Client: Several binder side chains gather around one tryptophan on my target, an RNA polymerase sigma-70 region 2 domain-containing protein from Streptomyces.

The target sequence is MSATATRQRRHDDTPDTGGAFLRLSRLPSGPERDALREAIICAWLPVAKRLALRFRNKGENMEDLTQVASLALVKAVDRYDPDLGHAFPSYAIPVITGELKRHFRDYLWTLHIPRNIQEVRSRTRSARDALEQELGGRTPTIHEICLRTGMPRRM

The starting minibinder is PPGRSPTDAEIRRIKRDFVALLEGHWERFLRIPNPTPDDAMAAMNAAHDGFNEFQYRNVSVFDERSERLWDELMELLEQLHERIRAEFFRRQ

Here is the predicted structure of the unmutated complex.
């Protein structure tokens, strides 16, 4: 406790669910297990929402970000094995953070495809014009343009 | 009882194994003859799915002081994603 006073943001706001996870792992399928699972998820939802808030103002609404984080939390609760010897947040927080990052990579990829294609065409045109001047007016080959733009043919 | 920190040898092995996993995803992407934007996104997401399972099995079993290892593996994944995007545009 005292040795970790500077680490409050990692665990101080997190629920104490270690015993609940052990009980969950030993319960048979049924209503009692389902209720305990939902209680654990609900206890961790504020943590998932706080992680989603780190991604606000990046072009996505908070309801979608909260849903991404909540789904990742549910999957983490269902995947977590309490017998592995580490705390649930040591597994769950990185997973939720990674899923939020994935969401934005997918979103940005979709939005920027046309712009990136035009940028490649502009770079190619600029490289062709520069090479043509250097070559005394001869039209450069496609290979010469690829070398100038730094695009590896195999990578 | 809390988990332990990984040894330096374990860290090197985990990084080597993860690089091999990522190289498999890279080679599968390279084999797509005329990739669409959806092919590139699917390749990046498949690598991320592999990262999630890999980190669960190989990283989350250590103590929370292994956050640096997780960050390093995530950086490698992001580098693969950048390579996939760059290769997609090179083929256009």
């Amino acid at each position: 406790m005292s040795a970790t006073a500077t680490r409050q943001r990692r665990h101080d706001d997190t629920p104490d669910t270690g015993g609940a996870f052990l009980r969950l792992s030993r319960l048979p399928s049924g209503p009692e297990r389902d209720a305990l699972r939902e209680a654990i998820i609900c206890a961790w939802l504020p943590v998932a929402k706080r992680l989603a808030l780190r991604f606000r103002n990046k072009g996505e609404n908070m309801e979608d970000l909260t849903q991404v984080a909540s789904l990742a939390l549910v999957k983490a609760v269902d995947r977590y094995d309490p017998d592995l010897g580490h705390a649930f947040p040591s597994y769950a927080i990185p997973v939720i953070t990674g899923e939020l990052k994935r969401h934005f990579r997918d979103y940005l990829w979709t939005l920027h495809i046309p712009r990136n294609i035009q940028e490649v065409r502009s770079r190619t045109r600029s490289a062709r014009d520069a090479l043509e001047q250097e070559l005394g007016g001869r039209t450069p080959t496609i290979h010469e343009i690829c070398l100038r733009t730094g695009m590896p043919r195999r990578m | 009882p809390p988990g332990r920190s990984p040894t330096d040898a374990e860290i090197r092995r985990i990084k080597r194994d993860f690089v091999a996993l990522l190289e498999g995803h890279w080679e599968r992407f390279l084999r797509i003859p005329n990739p669409t934007p959806d092919d590139a996104m699917a390749a990046m997401n498949a690598a991320h799915d592999g990262f999630n399972e890999f980190q669960y099995r190989n990283v989350s079993v250590f103590d929370e002081r292994s956050e640096r290892l997780w960050d390093e593996l995530m950086e490698l994944l992001e580098q693969l994603h950048e390579r996939i995007r760059a290769e997609f545009f090179r083929r256009q």

Consultant: That tryptophan is target W109. Binder helices 2 and 3 flank it and continue across a charged patch around target R102 and R105, toward target R79 and Y91. All structures and binding effects here are computational predictions, not experimental measurements. Each variant is compared with the reference, the best design so far.

Client: What does the binder swap H48Y do?

Consultant: Binder H48 lies against target G98 and R102 and hydrogen-bonds to R105. With tyrosine, predicted binding is greatly reduced. No reliable pose emerges, perhaps because the larger ring cannot fit so close to the target helix.

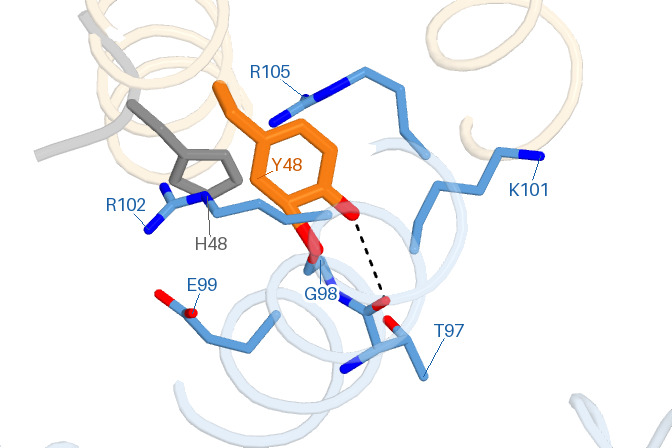
H48Y near target G98, R102 and R105, with the old side chain gray, the new one orange and target residues blue. In every panel, a dashed line is a polar contact in that particular model; the text follows the consensus of the predictions, so the two can differ.

Client: And F29Y+H48Q?

Consultant: This replaces the same histidine along with binder F29, a helix 1 residue with no lasting target contact. The predicted effect is strongly negative, and the pose is uncertain. Glutamine may be a poor substitute for the flat histidine ring, though the swaps cannot be separated.

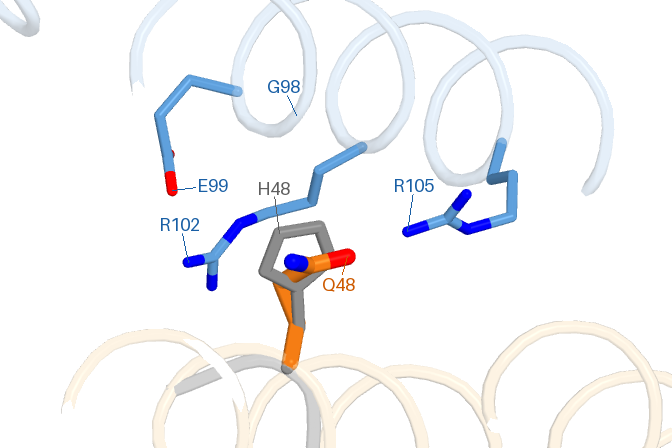
H48Q laid onto the earlier pose, beside target G98, R102 and R105.

Client: What about R83Q?

Consultant: Binder R83, in helix 3, has no regular partner on the target. Predicted binding is reduced. The glutamine finds none either; elsewhere, binder F62 gains target S90, while binder S60 and E64 lose target Y91 and H11. The local contacts do not explain this.

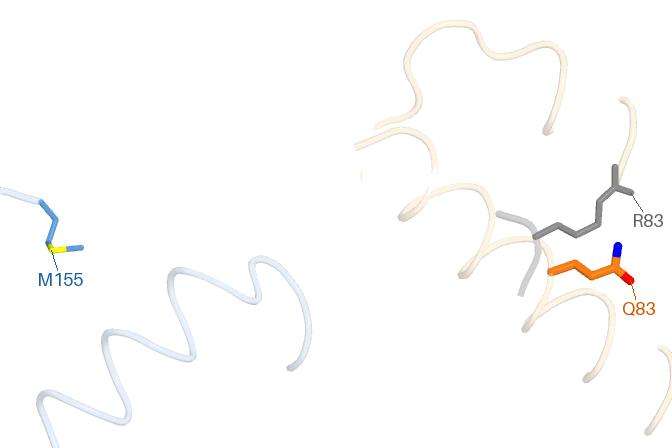
R83Q with target M155.

Client: How does E53Y fare?

Consultant: Binder E53, in helix 2, forms a salt bridge with target R79. The swap sharply reduces predicted binding and leaves no dependable pose. A neutral ring probably cannot replace that charge pairing.

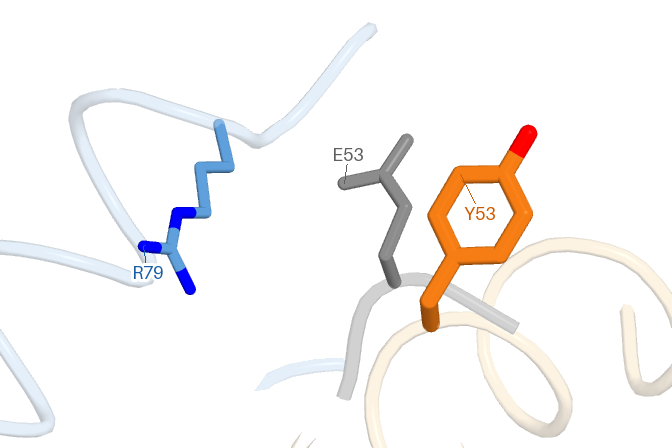
E53Y beside target R79.

Client: What happens with L30D+M41L+H48Q+Y56W?

Consultant: Besides H48, this changes binder L30, which has no stable contact, and M41, which rests on target D106 and W109. Binder Y56 nestles among target R79, L84 and Y91, hydrogen-bonding to the R79 backbone. The predicted effect is large and negative. The binder cannot be placed confidently, and no single swap can be blamed.

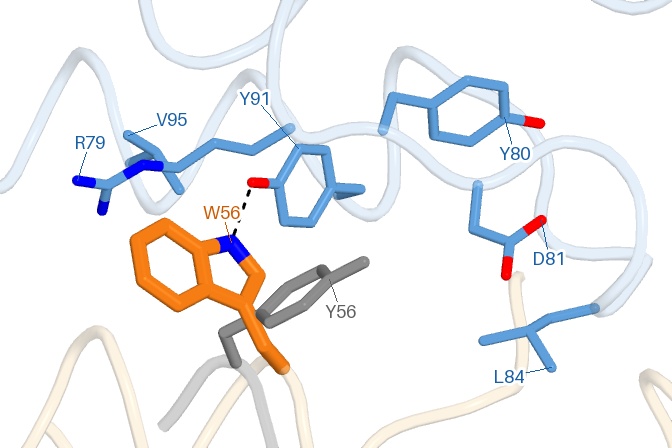
Y56W among target R79, L84 and Y91.

Client: And M41R+S60A?

Consultant: Alongside that methionine, this replaces binder loop residue S60, which touches target H86 and Y91 and bonds to H86 through its backbone. Predicted binding is improved, making this the reference. Binder R41 lies against target W109, A60 still touches both rings, and binder Q92 gains target I117. Arginine may suit the tryptophan's aromatic face, but either swap could be responsible.

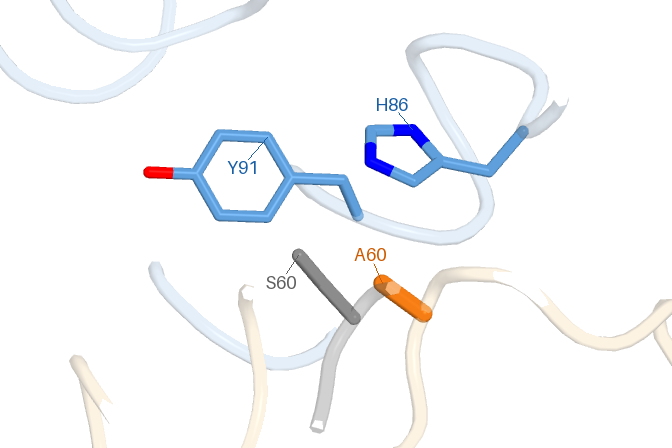
S60A beside target H86 and Y91.

Client: What does P35Q+H48Y+R85I+F88M give?

Consultant: Binder P35, in a loop, grazes target R121, H48 sits by target G98, R102 and R105, and binder R85 and F88 lean on target W109. Predicted binding is greatly reduced, with no trustworthy pose. H48Y could be enough, given its result alone, though disturbing the tryptophan's neighbours may contribute.

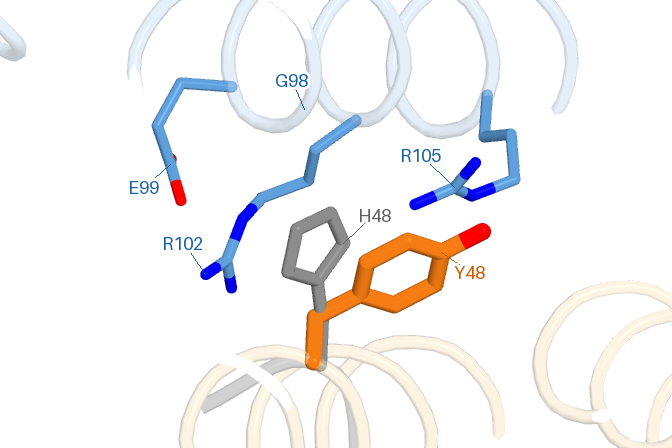
H48Y laid onto the earlier pose, near target G98, R102 and R105.

Client: What about R31A?

Consultant: Binder R31 sits in helix 1 without a persistent target contact. The predicted effect is negative. Alanine makes no contact either, so the interface offers no explanation.

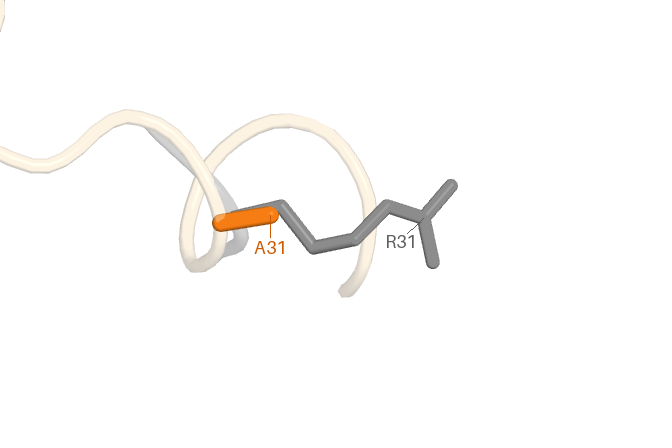
R31A, with no target residue near enough to draw.

Client: And A40V+D71E+E72D+R85Q?

Consultant: Binder A40 and R85 meet target W109 from helices 2 and 3, while binder D71 and E72 have no steady partners. This variant improves predicted binding and becomes the reference. The pose shifts, V40 and Q85 both touch the tryptophan, and binder M44 gains target R105. Valine may fill the space beside the ring better, although its contribution is not isolated.

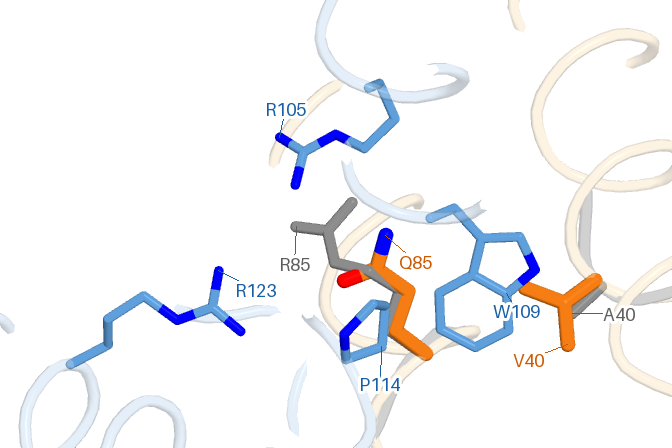
R85Q and A40V around target W109 and R105, with the old binder laid onto the new pose.

Client: How about N45M+E67K?

Consultant: In this reference, binder N45 hydrogen-bonds to target R102, and binder E67 has no lasting contact. The predicted effect is strongly negative, and the pose is unresolved. Methionine cannot reproduce that hydrogen bond, and an added positive charge may be unwelcome near this arginine-rich target.

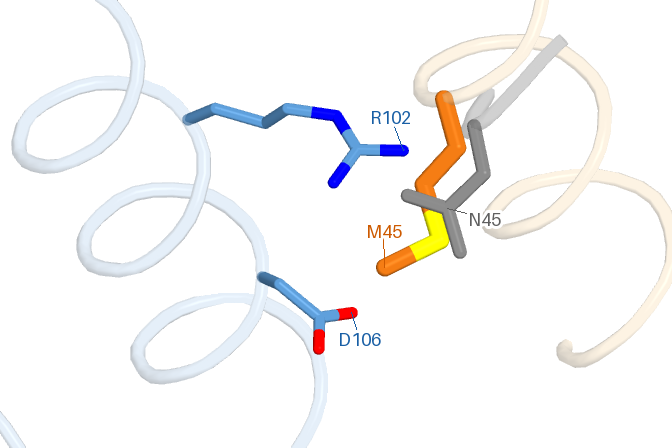
N45M near target R102 and D106.

Client: What comes of V61H+W70K?

Consultant: Binder loop residue V61 brushes target H86, and W70, in binder helix 3, covers target P94 and T97. Predicted binding is sharply reduced. Both new residues hydrogen-bond to target S90, but the pose moves, separating binder Y56 from target R79 and binder A60 from target Y91. The new bonds apparently do not repay the lost packing.

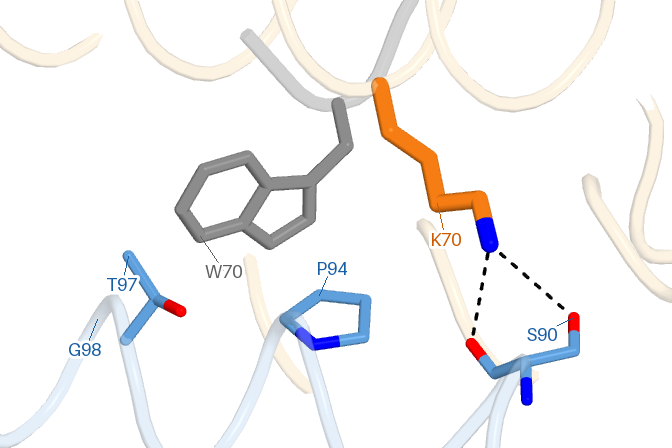
W70K with target S90, P94 and T97.

Client: And Y56N+W70Q+Q85R+A86W?

Consultant: Binder Y56 holds target R79, L84 and Y91, binder W70 covers target P94 and T97, and binder Q85 meets target W109. Binder A86 has no regular contact. The predicted effect is large and negative. In a shifted pose, N56 keeps only target Y91, Q70 only P94, and R85 stays on W109. Binder W86 reaches target V120, R123, M151 and P152, but this new patch seemingly cannot offset losing the original aromatics.

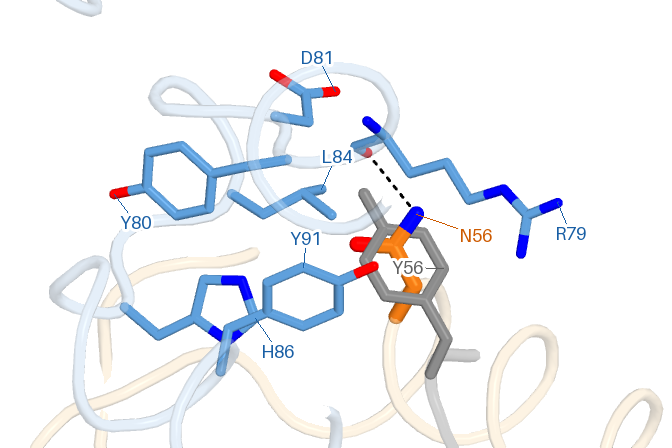
Y56N among target R79, L84 and Y91.

Client: What does Q55H do?

Consultant: Binder Q55, in helix 2, only skims target Y91 and V95. Predicted binding is improved, and the swap joins the reference. H55 settles against target Y91; as the pose adjusts, binder A60 trades packing against target H86 for a backbone hydrogen bond, and binder F89 reaches target N116. A compact, polar ring seems to fit well beside the tyrosine.

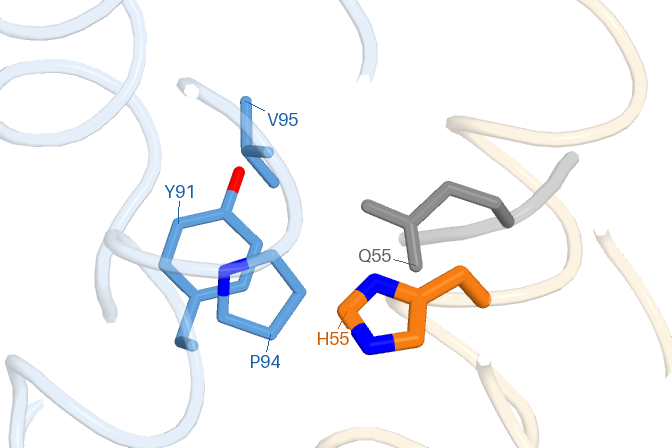
Q55H beside target Y91, P94 and V95.

Client: What about R31A+N52D?

Consultant: Binder R31 still lacks a partner, while N52, in binder helix 2, hydrogen-bonds to target E99. Predicted binding is essentially unchanged, so the reference stays. D52 forms a salt bridge with target R102 but sits near the negative E99, so attraction and repulsion may cancel. Binder E78 also pairs with target R105.

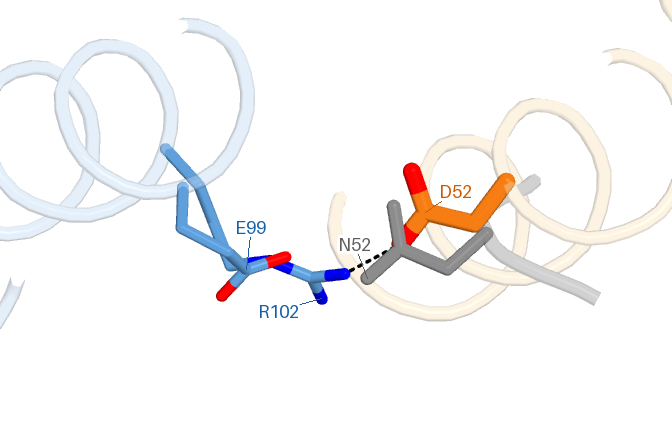
N52D with target E99 and R102.

Client: And N34T+Y56V+R65E+H81Q?

Consultant: Binder N34 grazes target R154, binder R65 has no stable contact, and binder Y56 engages target R79 and Y91. Binder H81 rests on target R105 and hydrogen-bonds to it. Here the predicted effect is negative. Q81 preserves those interactions, but V56 hardly reaches target R79, and binder E53 loses its salt bridge there. Shortening the tyrosine is a plausible cause, though not an isolated one.

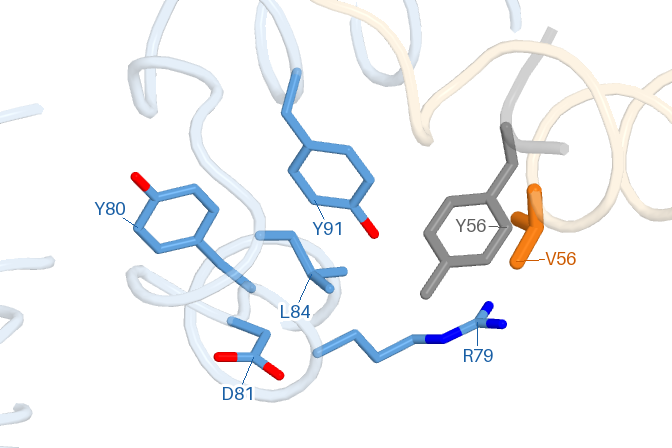
Y56V near target R79, L84 and Y91.

Client: How does H55F+F89L fare?

Consultant: Binder H55 touches target Y91, and binder F89 spans target W109, I113 and N116. Predicted binding is reduced. The pose shifts, F55 holds no steady contact, and L89 merely brushes target I113 and M155. Phenylalanine may lack the histidine's useful polarity, or leucine the reach of a ring.

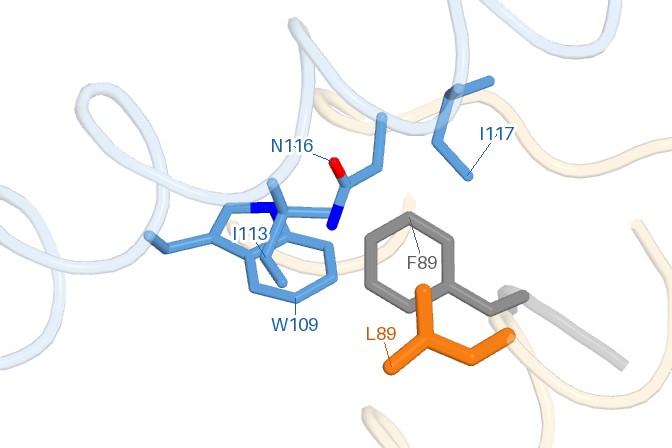
F89L beside target W109, I113 and N116.

Client: What about N52D alone?

Consultant: It replaces the asparagine bonded to target E99, and predicted binding is about the same. The aspartate again sits between attraction to target R102 and repulsion from E99, consistent with an even trade. The swap is not kept.

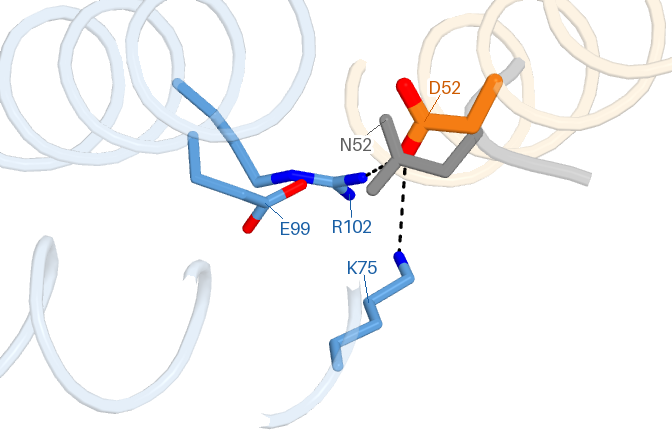
N52D with target K75, E99 and R102.

Client: And E23D+R31A?

Consultant: Both are binder helix 1 positions without persistent target contacts. The predicted effect is roughly neutral, leaving the reference in place. Neither new residue engages the target, and the earlier penalty for R31A does not appear to be general.

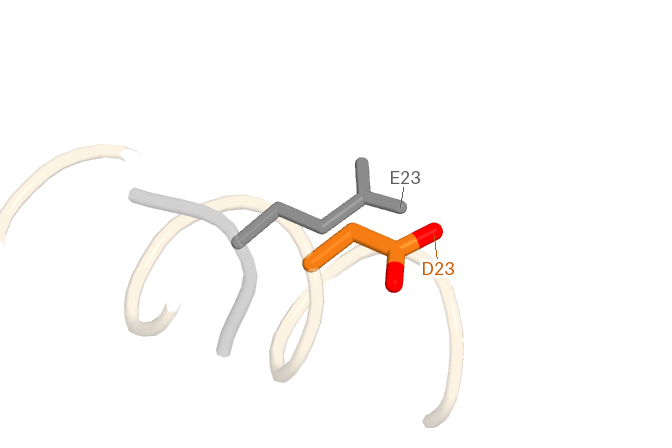
E23D, with no target residue close enough to show.

Client: Which design is best overall?

Consultant: The one carrying A40V+M41R+Q55H+S60A+D71E+E72D+R85Q. Its predicted binding is greatly improved over the start, and its interface is modelled with confidence.

Its sequence is PPGRSPTDAEIRRIKRDFVALLEGHWERFLRIPNPTPDDVRAAMNAAHDGFNEFHYRNVAVFDERSERLWEDLMELLEQLHERIQAEFFRRQ

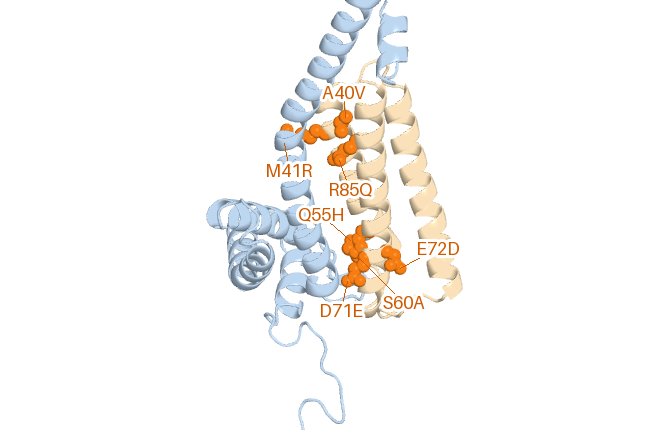
The whole final complex, with the target pale blue, the binder pale orange and side chains that differ from the start as orange spheres.

Client: So what does this target want from a binder?

Consultant: The predictions favor enclosing target W109 with mostly nonpolar side chains: binder V40, M44, F88 and F89, joined by Q85. Toward the other end they favor rings, with binder H55 against target Y91, binder Y56 across target R79 and Y91, and binder W70 over target P94 and T97.

Between these patches, they favor histidine at binder position 48, close to target G98 and R102, with polar partners around it. Binder N45 bonds to target R102 and D106, and position 52 accepts asparagine or aspartate. The binder acids D49, E53 and E78 pair with target R102, R79 and K101 respectively.

The clearest things to avoid are tyrosine at binder positions 48 and 53. Replacing binder N45, Y56, W70 or F89 also accompanies reduced predicted binding, though only combined swaps support that. Overall, the predictions favor refining the fit around these anchors over trading them for new contacts.